User: What is the target, and where does the binder sit on it?

Expert: It is an FeS cluster biogenesis domain-containing protein from Dehalococcoidia bacterium DG_22, possibly just one domain of it. The site spans several strands, a neighbouring helix and nearby loops. These structures and outcomes are model predictions, so experiments might show different effects on binding.

User: Here is the target: MVTVTDRATQELRNMLAEASPEEGQTLRLVARAEGGFAVGLDQVRGDDKVVEAGGERVLVIASGLAETLEGAVIDVQETETGPKLTIS

And here is the starting nanobody: QVQLQESGGGLVQAGGSLRLSCAASGSISSFYDLGWYRQAPGKEREFVAAIKWDGSTYYADSVKGRFTISRDNAKNTVYLQMNSLKPEDTAVYYCAVSPTETGLLLYWGQGTQVTVSS

Predicted starting complex, target first:
């Protein structure tokens, strides 16, 4: 199971609102080749792991990636260059 | 909001080449990251290539030596040159940009289909 902190959930809500999603879209977690993660708008799929905040979908994770992240905690850390997702 | 339009996809025989293009509504020089992702049916969207603001390039292991990312600021366009294509390269290819220095938030277009037949 992947855990998302309240702080990360709020930052994801903020980013989602700024991105102006269409109906059925939310942020999708993607892995990067050099390590780390990013998020971008995508349609929700039936086998996604869904993260909600206040009854709103804010993040989806493909089932395969969610399995590799089993037990991980997604948080956010403010940095001099902006907010950064941390996964530990 | 950034608008991105990919083009250059299509059907190609294995071993062939395609060049993808991505036009942006704003200046591409204003973004920290420019790149490409792809998604095959039933698979997760995966990183393909990126070119950073400082000119550094990054590639997924599966495409190193075959794909080349570049940009042309005068034409406001990002390119992906794809050589020695394999059936497993079949996917929808998405142009992606990030205005953030951390690269956290990506914007991507609607994608262009690349189909590689054996």
């Amino acid at each position: 199971m992947v855990t998302v902190t309240d702080r990360a959930t709020q930052e994801l809500r903020n980013m989602l609102a700024e991105a102006s999603p269409e109906e059925g879209q939310t942020l999708r977690l993607v892995a990067r080749a050099e390590g780390g993660f990013a998020v971008g708008l995508d349609q929700v799929r039936g086998d996604d792991k869904v993260v909600e905040a206040g009854g709103e979908r804010v993040l989806v994770i493909a089932s395969g990636l969610a399995e590799t992240l089993e037990g991980a905690v997604i948080d956010v850390q403010e940095t001099e260059t902006g907010p950064k997702l941390t996964i530990s | 909001q950034v608008q991105l339009q990919e083009s250059g996809g299509g059907l190609v025989q294995a071993g062939g080449s395609l060049r993808l293009s991505c036009a942006a509504s704003g200046s591409i020089s204003s973004f920290y990251d420019l790149g490409w992702y792809r998604q095959a049916p039933g698979k997760e969207r995966e990183f393909v290539a990126a070119i950073k603001w400082d000119g550094s390039t990054y590639y997924a292991d599966s495409v190193k030596g075959r794909f080349t990312i570049s940009r042309d600021n005068a034409k406001n366009t990002v390119y992906l040159q794809m050589n020695s294509l394999k059936p497993e390269d079949t996917a929808v290819y998405y142009c992606a940009v990030s205005p953030t220095e951390t690269g956290l938030l990506l914007y991507w277009g609607q994608g262009t289909q690349v189909t590689v037949s054996s």

Numbering runs sequentially along each chain, with no antibody scheme. How do they meet?

Expert: The binder's CDR3 lies along a target strand, where L104 and L106 form backbone hydrogen bonds with target V39. Binder D33 makes a salt bridge with target R32, and framework residues Y37, F47 and W108 add packing. Each variant is built on the best design so far, the incumbent, and compared with it.

User: What happens with three binder mutations together: D to I at position 33, E to N at 101 and G to F at 103?

Expert: The variant ranks far lower. Isoleucine cannot keep the CDR1 salt bridge to target R32. In CDR3, E101 rests against target T81, while G103 only grazes R32 and A38. The variant has no reliable placement, so its contacts are unknown and no single mutation can be blamed.

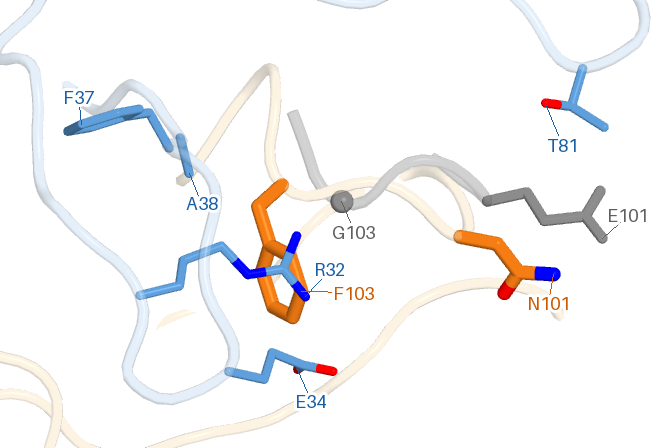
G to F at 103 and E to N at 101, laid onto the incumbent's pose near target R32, A38 and T81, with old side chains gray, new ones orange and target residues blue. Only one of the repeated predictions is pictured each time, with dashes for its possible hydrogen bonds; only those that persist from model to model count as bonds in the text.

User: What about L to Y at position 105?

Expert: It ranks about the same, so leucine stays. This CDR3 leucine brushes target M15, L27 and V39, and tyrosine packs against them more fully. There seems to be room for a ring, but no reward for it.

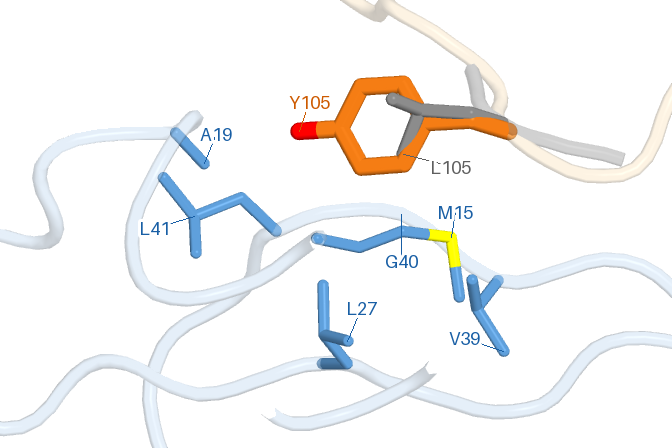
L to Y at 105, with target M15, L27 and V39.

User: And G to T at position 103?

Expert: This one ranks lower. Glycine sits lightly by target R32 and A38, and with threonine the model cannot settle on a pose. A branched side chain may crowd the spot, or the loop may need glycine's backbone freedom.

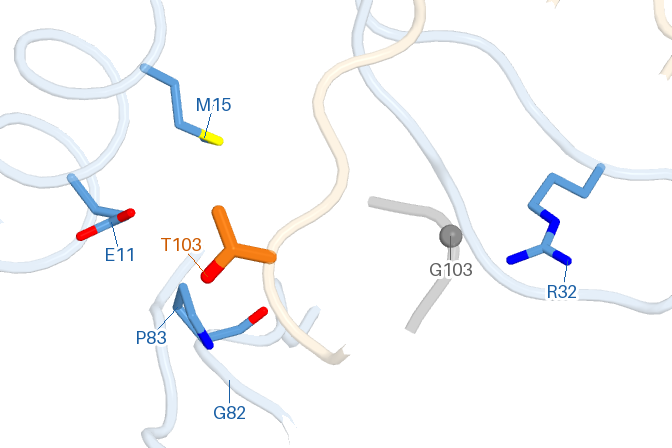
G to T at 103, laid onto the incumbent's pose, with target M15, R32 and P83.

User: How does Y to F at position 59 fare?

Expert: The ranking is essentially unchanged, and the mutation is not kept. This CDR2 tyrosine skims target A33, while phenylalanine makes no lasting contact. The hydroxyl appears dispensable.

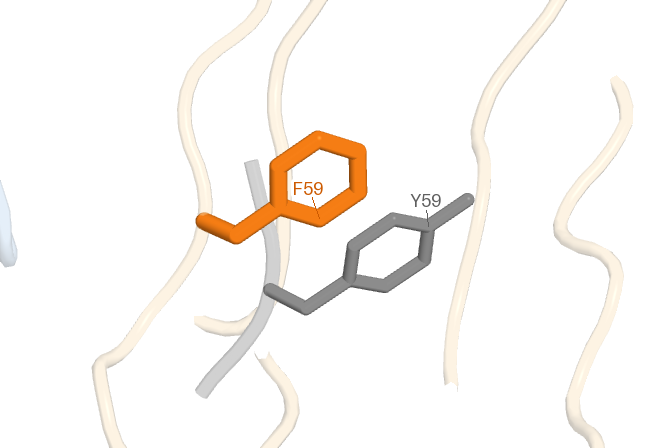
Y to F at 59, with no target residue close enough to draw.

User: What does D to A at position 33 do?

Expert: It ranks lower. Alanine removes the carboxylate that pairs with target R32, and the binder's placement becomes uncertain. As this mutation comes alone, it suggests that the salt bridge helps anchor the complex.

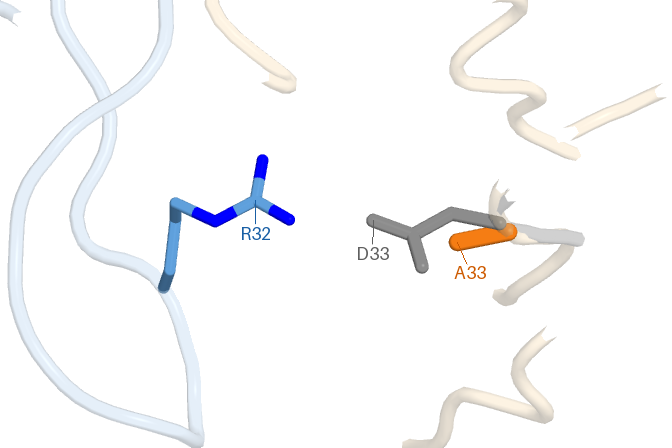
D to A at 33, with target R32.

User: Suppose we combine K to L at position 52, E to G at 101 and L to I at 105?

Expert: The combination ranks lower. In CDR2, K52 lies near the like charge of target R32 but forms a salt bridge with E34, and leucine can do neither. Glycine removes the side chain beside target T81, and isoleucine changes the shape facing M15. With no dependable pose, these effects cannot be separated.

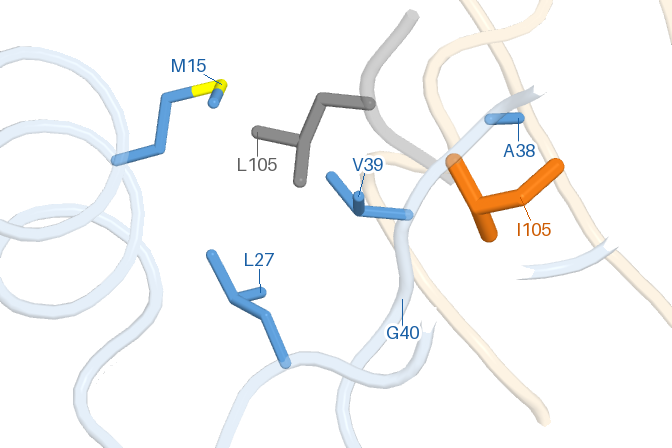
L to I at 105, laid onto the incumbent's pose, with target M15, L27 and V39.

User: What about L to M at position 34?

Expert: It ranks level with the incumbent and is not adopted. Neither side chain at this CDR1 position holds a contact with the target.

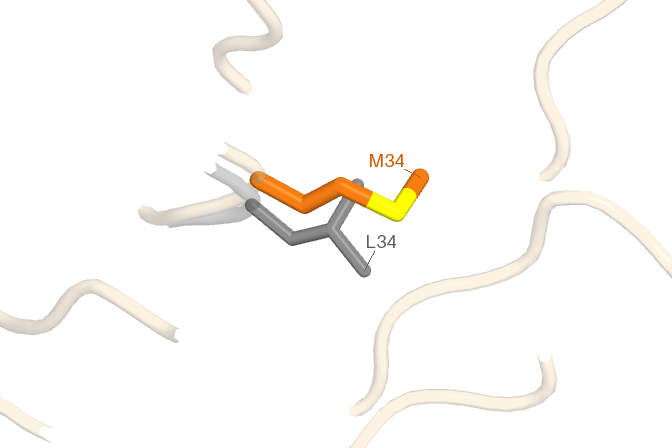
L to M at 34, with no target residue within drawing range.

User: And Y to F at position 58?

Expert: The ranking hardly moves, so tyrosine remains. Both rings lie against target E34, which suggests this CDR2 contact needs no hydroxyl.

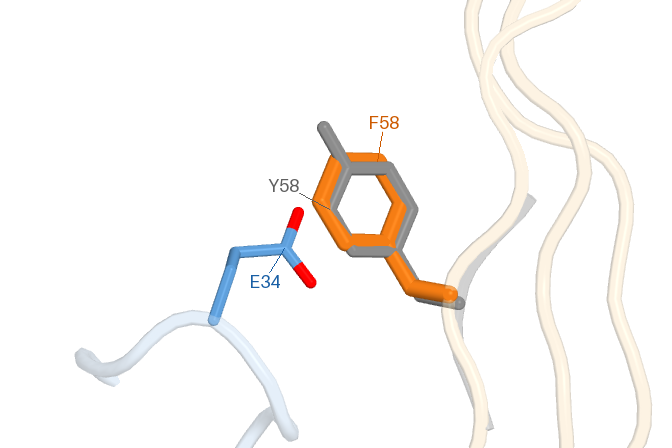
Y to F at 58, with target E34.

User: How about K to N at position 52, E to H at 101 and L to W at 106?

Expert: Together they rank far lower. The incumbent has K52 paired with target E34, E101 against T81, and L106 against A38 while bonding to the V39 backbone. The variant cannot be placed with confidence. Tryptophan might crowd the paired strands, but the other mutations could equally be responsible.

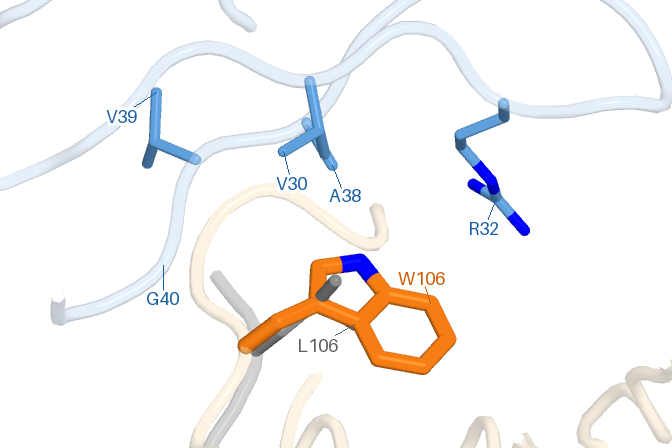
L to W at 106, with target V30, A38 and V39.

User: What comes of E to Q at position 101?

Expert: It ties, more or less, and glutamate stays. Glutamine has a similar length and rests on target T81 just as glutamate does, so the negative charge seems unnecessary there.

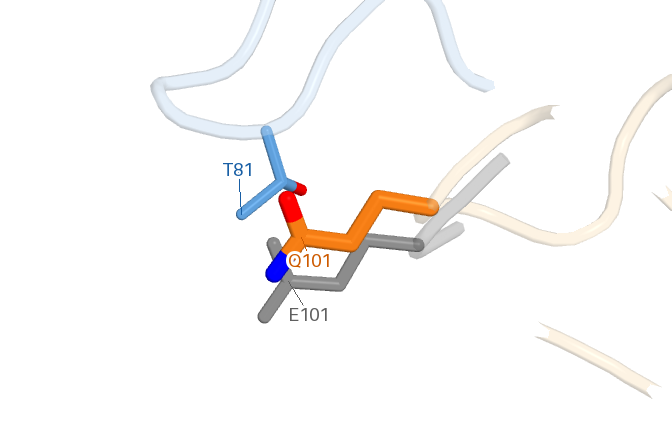
E to Q at 101, with target T81.

User: What about D to Y at position 33, K to R at 52 and L to D at 106?

Expert: This variant ranks far lower, with no trustworthy pose. Tyrosine gives up the salt bridge to target R32, arginine keeps a positive charge near it, and aspartate puts a charge where leucine meets target A38. Losing D33 is costly even alone, but the share of each mutation is unknown.

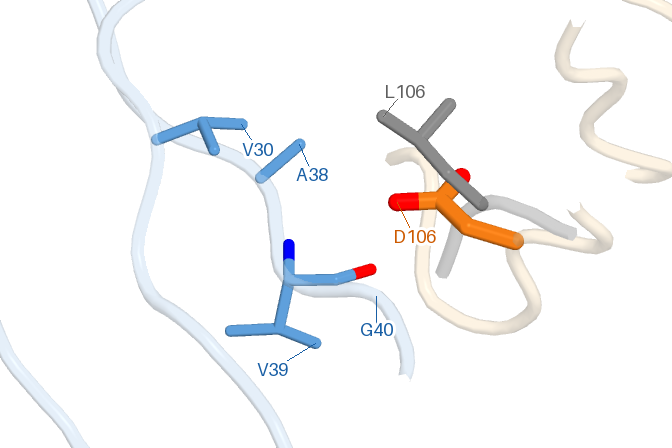
L to D at 106, laid onto the incumbent's pose, with target V30, A38 and V39.

User: And K to I at position 52, G to Y at 103 and L to N at 105?

Expert: These rank far lower as a set. Isoleucine cannot pair with target E34, tyrosine adds bulk near R32, and asparagine brings a polar group to hydrophobic M15, L27 and V39. Any of them could matter, and the model finds no firm arrangement to inspect.

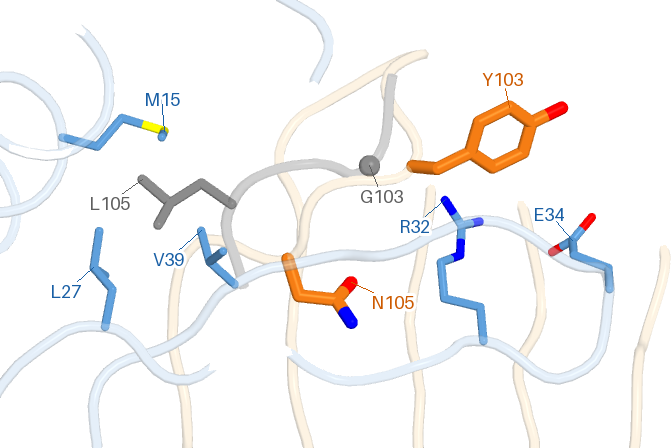
G to Y at 103 and L to N at 105, laid onto the incumbent's pose, with target M15, L27, R32 and V39.

User: What happens with S to R at position 30, Y to M at 58 and T to S at 102?

Expert: The variant ranks higher and becomes the incumbent. In CDR3, T102 simply packs against target T81, whereas serine makes a backbone-to-backbone hydrogen bond with it and also bonds to the P83 backbone. The smaller residue may let the loops fit more closely. Position 58 trades target E34 for A33, and CDR1 position 30 has no stable contact either way. Binder Y37 also gains a hydrogen bond to target R32, and F47 packs against that arginine. The credit belongs to the set.

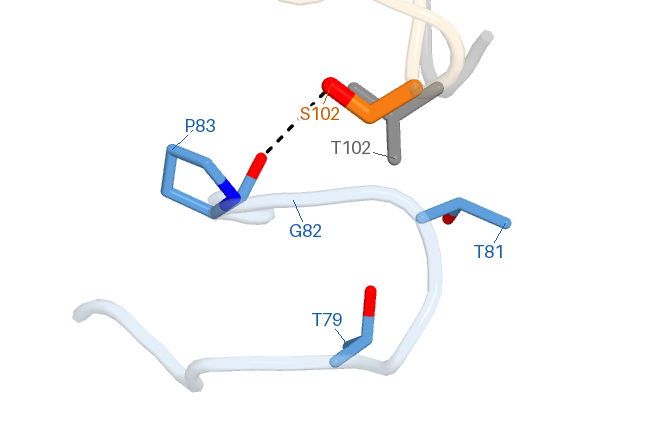
T to S at 102, with target T81, G82 and P83.

User: How does P to K at position 99 do?

Expert: It ranks higher, and lysine is carried forward. Neither residue at this CDR3 position keeps contact with the target, so the effect looks indirect. Binder G103 gains a backbone hydrogen bond to target R32 and L105 packs against V39, while Y37 loses its bond to R32. Removing proline's constraint may help the loop settle.

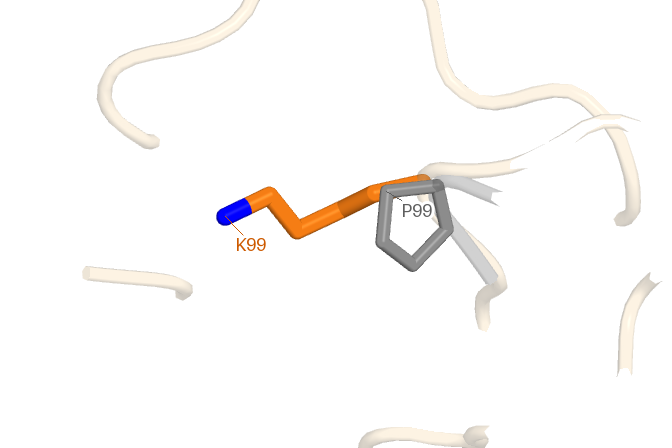
P to K at 99, with no target residue near enough to show.

User: What about G to L at position 103, L to D at 104 and L to K at 106?

Expert: The result ranks far lower, and its placement is unresolved. In the incumbent, G103 bonds to target R32, L104 nestles among M15, P83, K84 and L85, and L106 lies on A38. Charges in place of these leucines probably suit the largely nonpolar surface poorly, though replacing the glycine may contribute too.

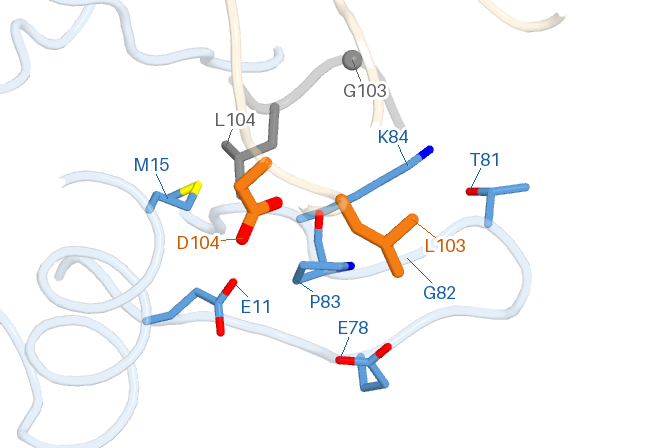
L to D at 104 and G to L at 103, laid onto the incumbent's pose, with target M15, P83 and K84.

User: And L to M at position 34, T to I at 57 and S to E at 102?

Expert: This variant ranks far higher, and all three mutations enter the incumbent. Serine has a backbone bond to target T81 and touches G82. Glutamate hydrogen-bonds to T81 and packs along T81, G82, P83 and K84, whose positive charge may suit it. Binder L104 also gains packing on target V39. Positions 34 and 57, in CDR1 and CDR2, make no sustained contact before or after. That makes E102 the likeliest contributor, though no variant isolates it.

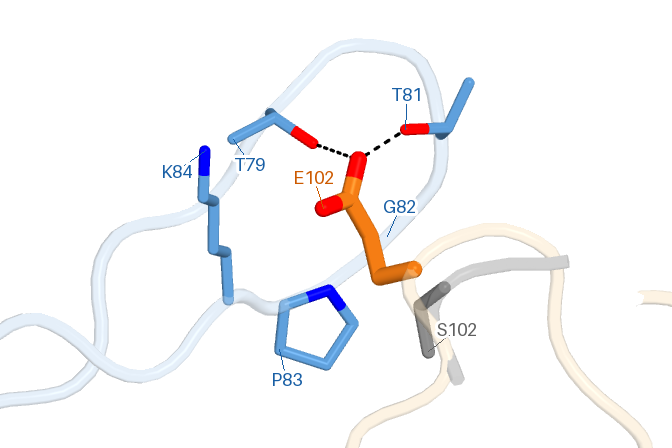
S to E at 102, with target T81, G82, P83 and K84.

User: What about E to D at position 101, L to M at 105 and L to I at 106?

Expert: It ranks far lower, so the incumbent stands. The shorter aspartate loses target T81. Methionine keeps M15 and V39 but trades E18 for L27 and G40, while isoleucine keeps the A38 packing and V39 bond. The pose shifts: binder R45 gains a salt bridge to target D42, but binder Y37 leaves target V30, F47 leaves R32, and E44 loses its salt bridge to the target's R45. Chemically mild mutations can apparently unseat distant framework contacts when combined.

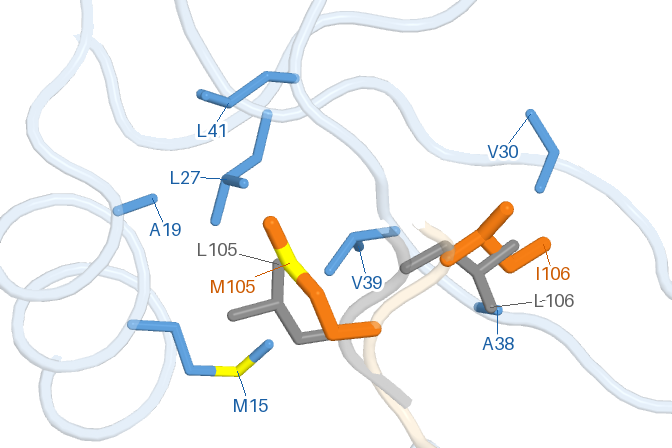
L to M at 105 and L to I at 106, with target M15, L27, A38 and V39.

User: Which design is best overall?

Expert: The one carrying R30, M34, I57, M58, K99 and E102. It ranks far higher than the start, and its predicted interface is confident.

Its sequence is: QVQLQESGGGLVQAGGSLRLSCAASGSISRFYDMGWYRQAPGKEREFVAAIKWDGSIMYADSVKGRFTISRDNAKNTVYLQMNSLKPEDTAVYYCAVSKTEEGLLLYWGQGTQVTVSS

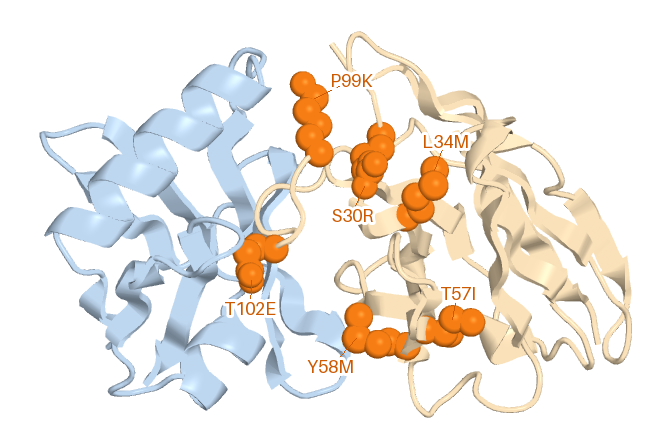
The final complex, with the target pale blue, the binder pale orange and side chains that differ from the start as orange spheres.

User: What does this target want from a binder?

Expert: The predictions favor a CDR3 paired with the backbone of target V39, with leucines at binder positions 104 to 106 covering target M15, A38, V39 and L85. They favor aspartate at 33 and glycine at 103, both engaging target R32. Glutamate or glutamine serves at 101, and the best design has glutamate at 102 along target T81 to K84 and lysine replacing proline at 99. Around this core, binder Y37, F47 and W108 supply aromatic packing, Y107 bonds to target E18, and E44 pairs with target R45.

The predictions argue against removing the charge at 33 or adding a side chain at 103. Charges at 104 or 106 and replacements for K52 also look risky, though that evidence comes only from combined mutations.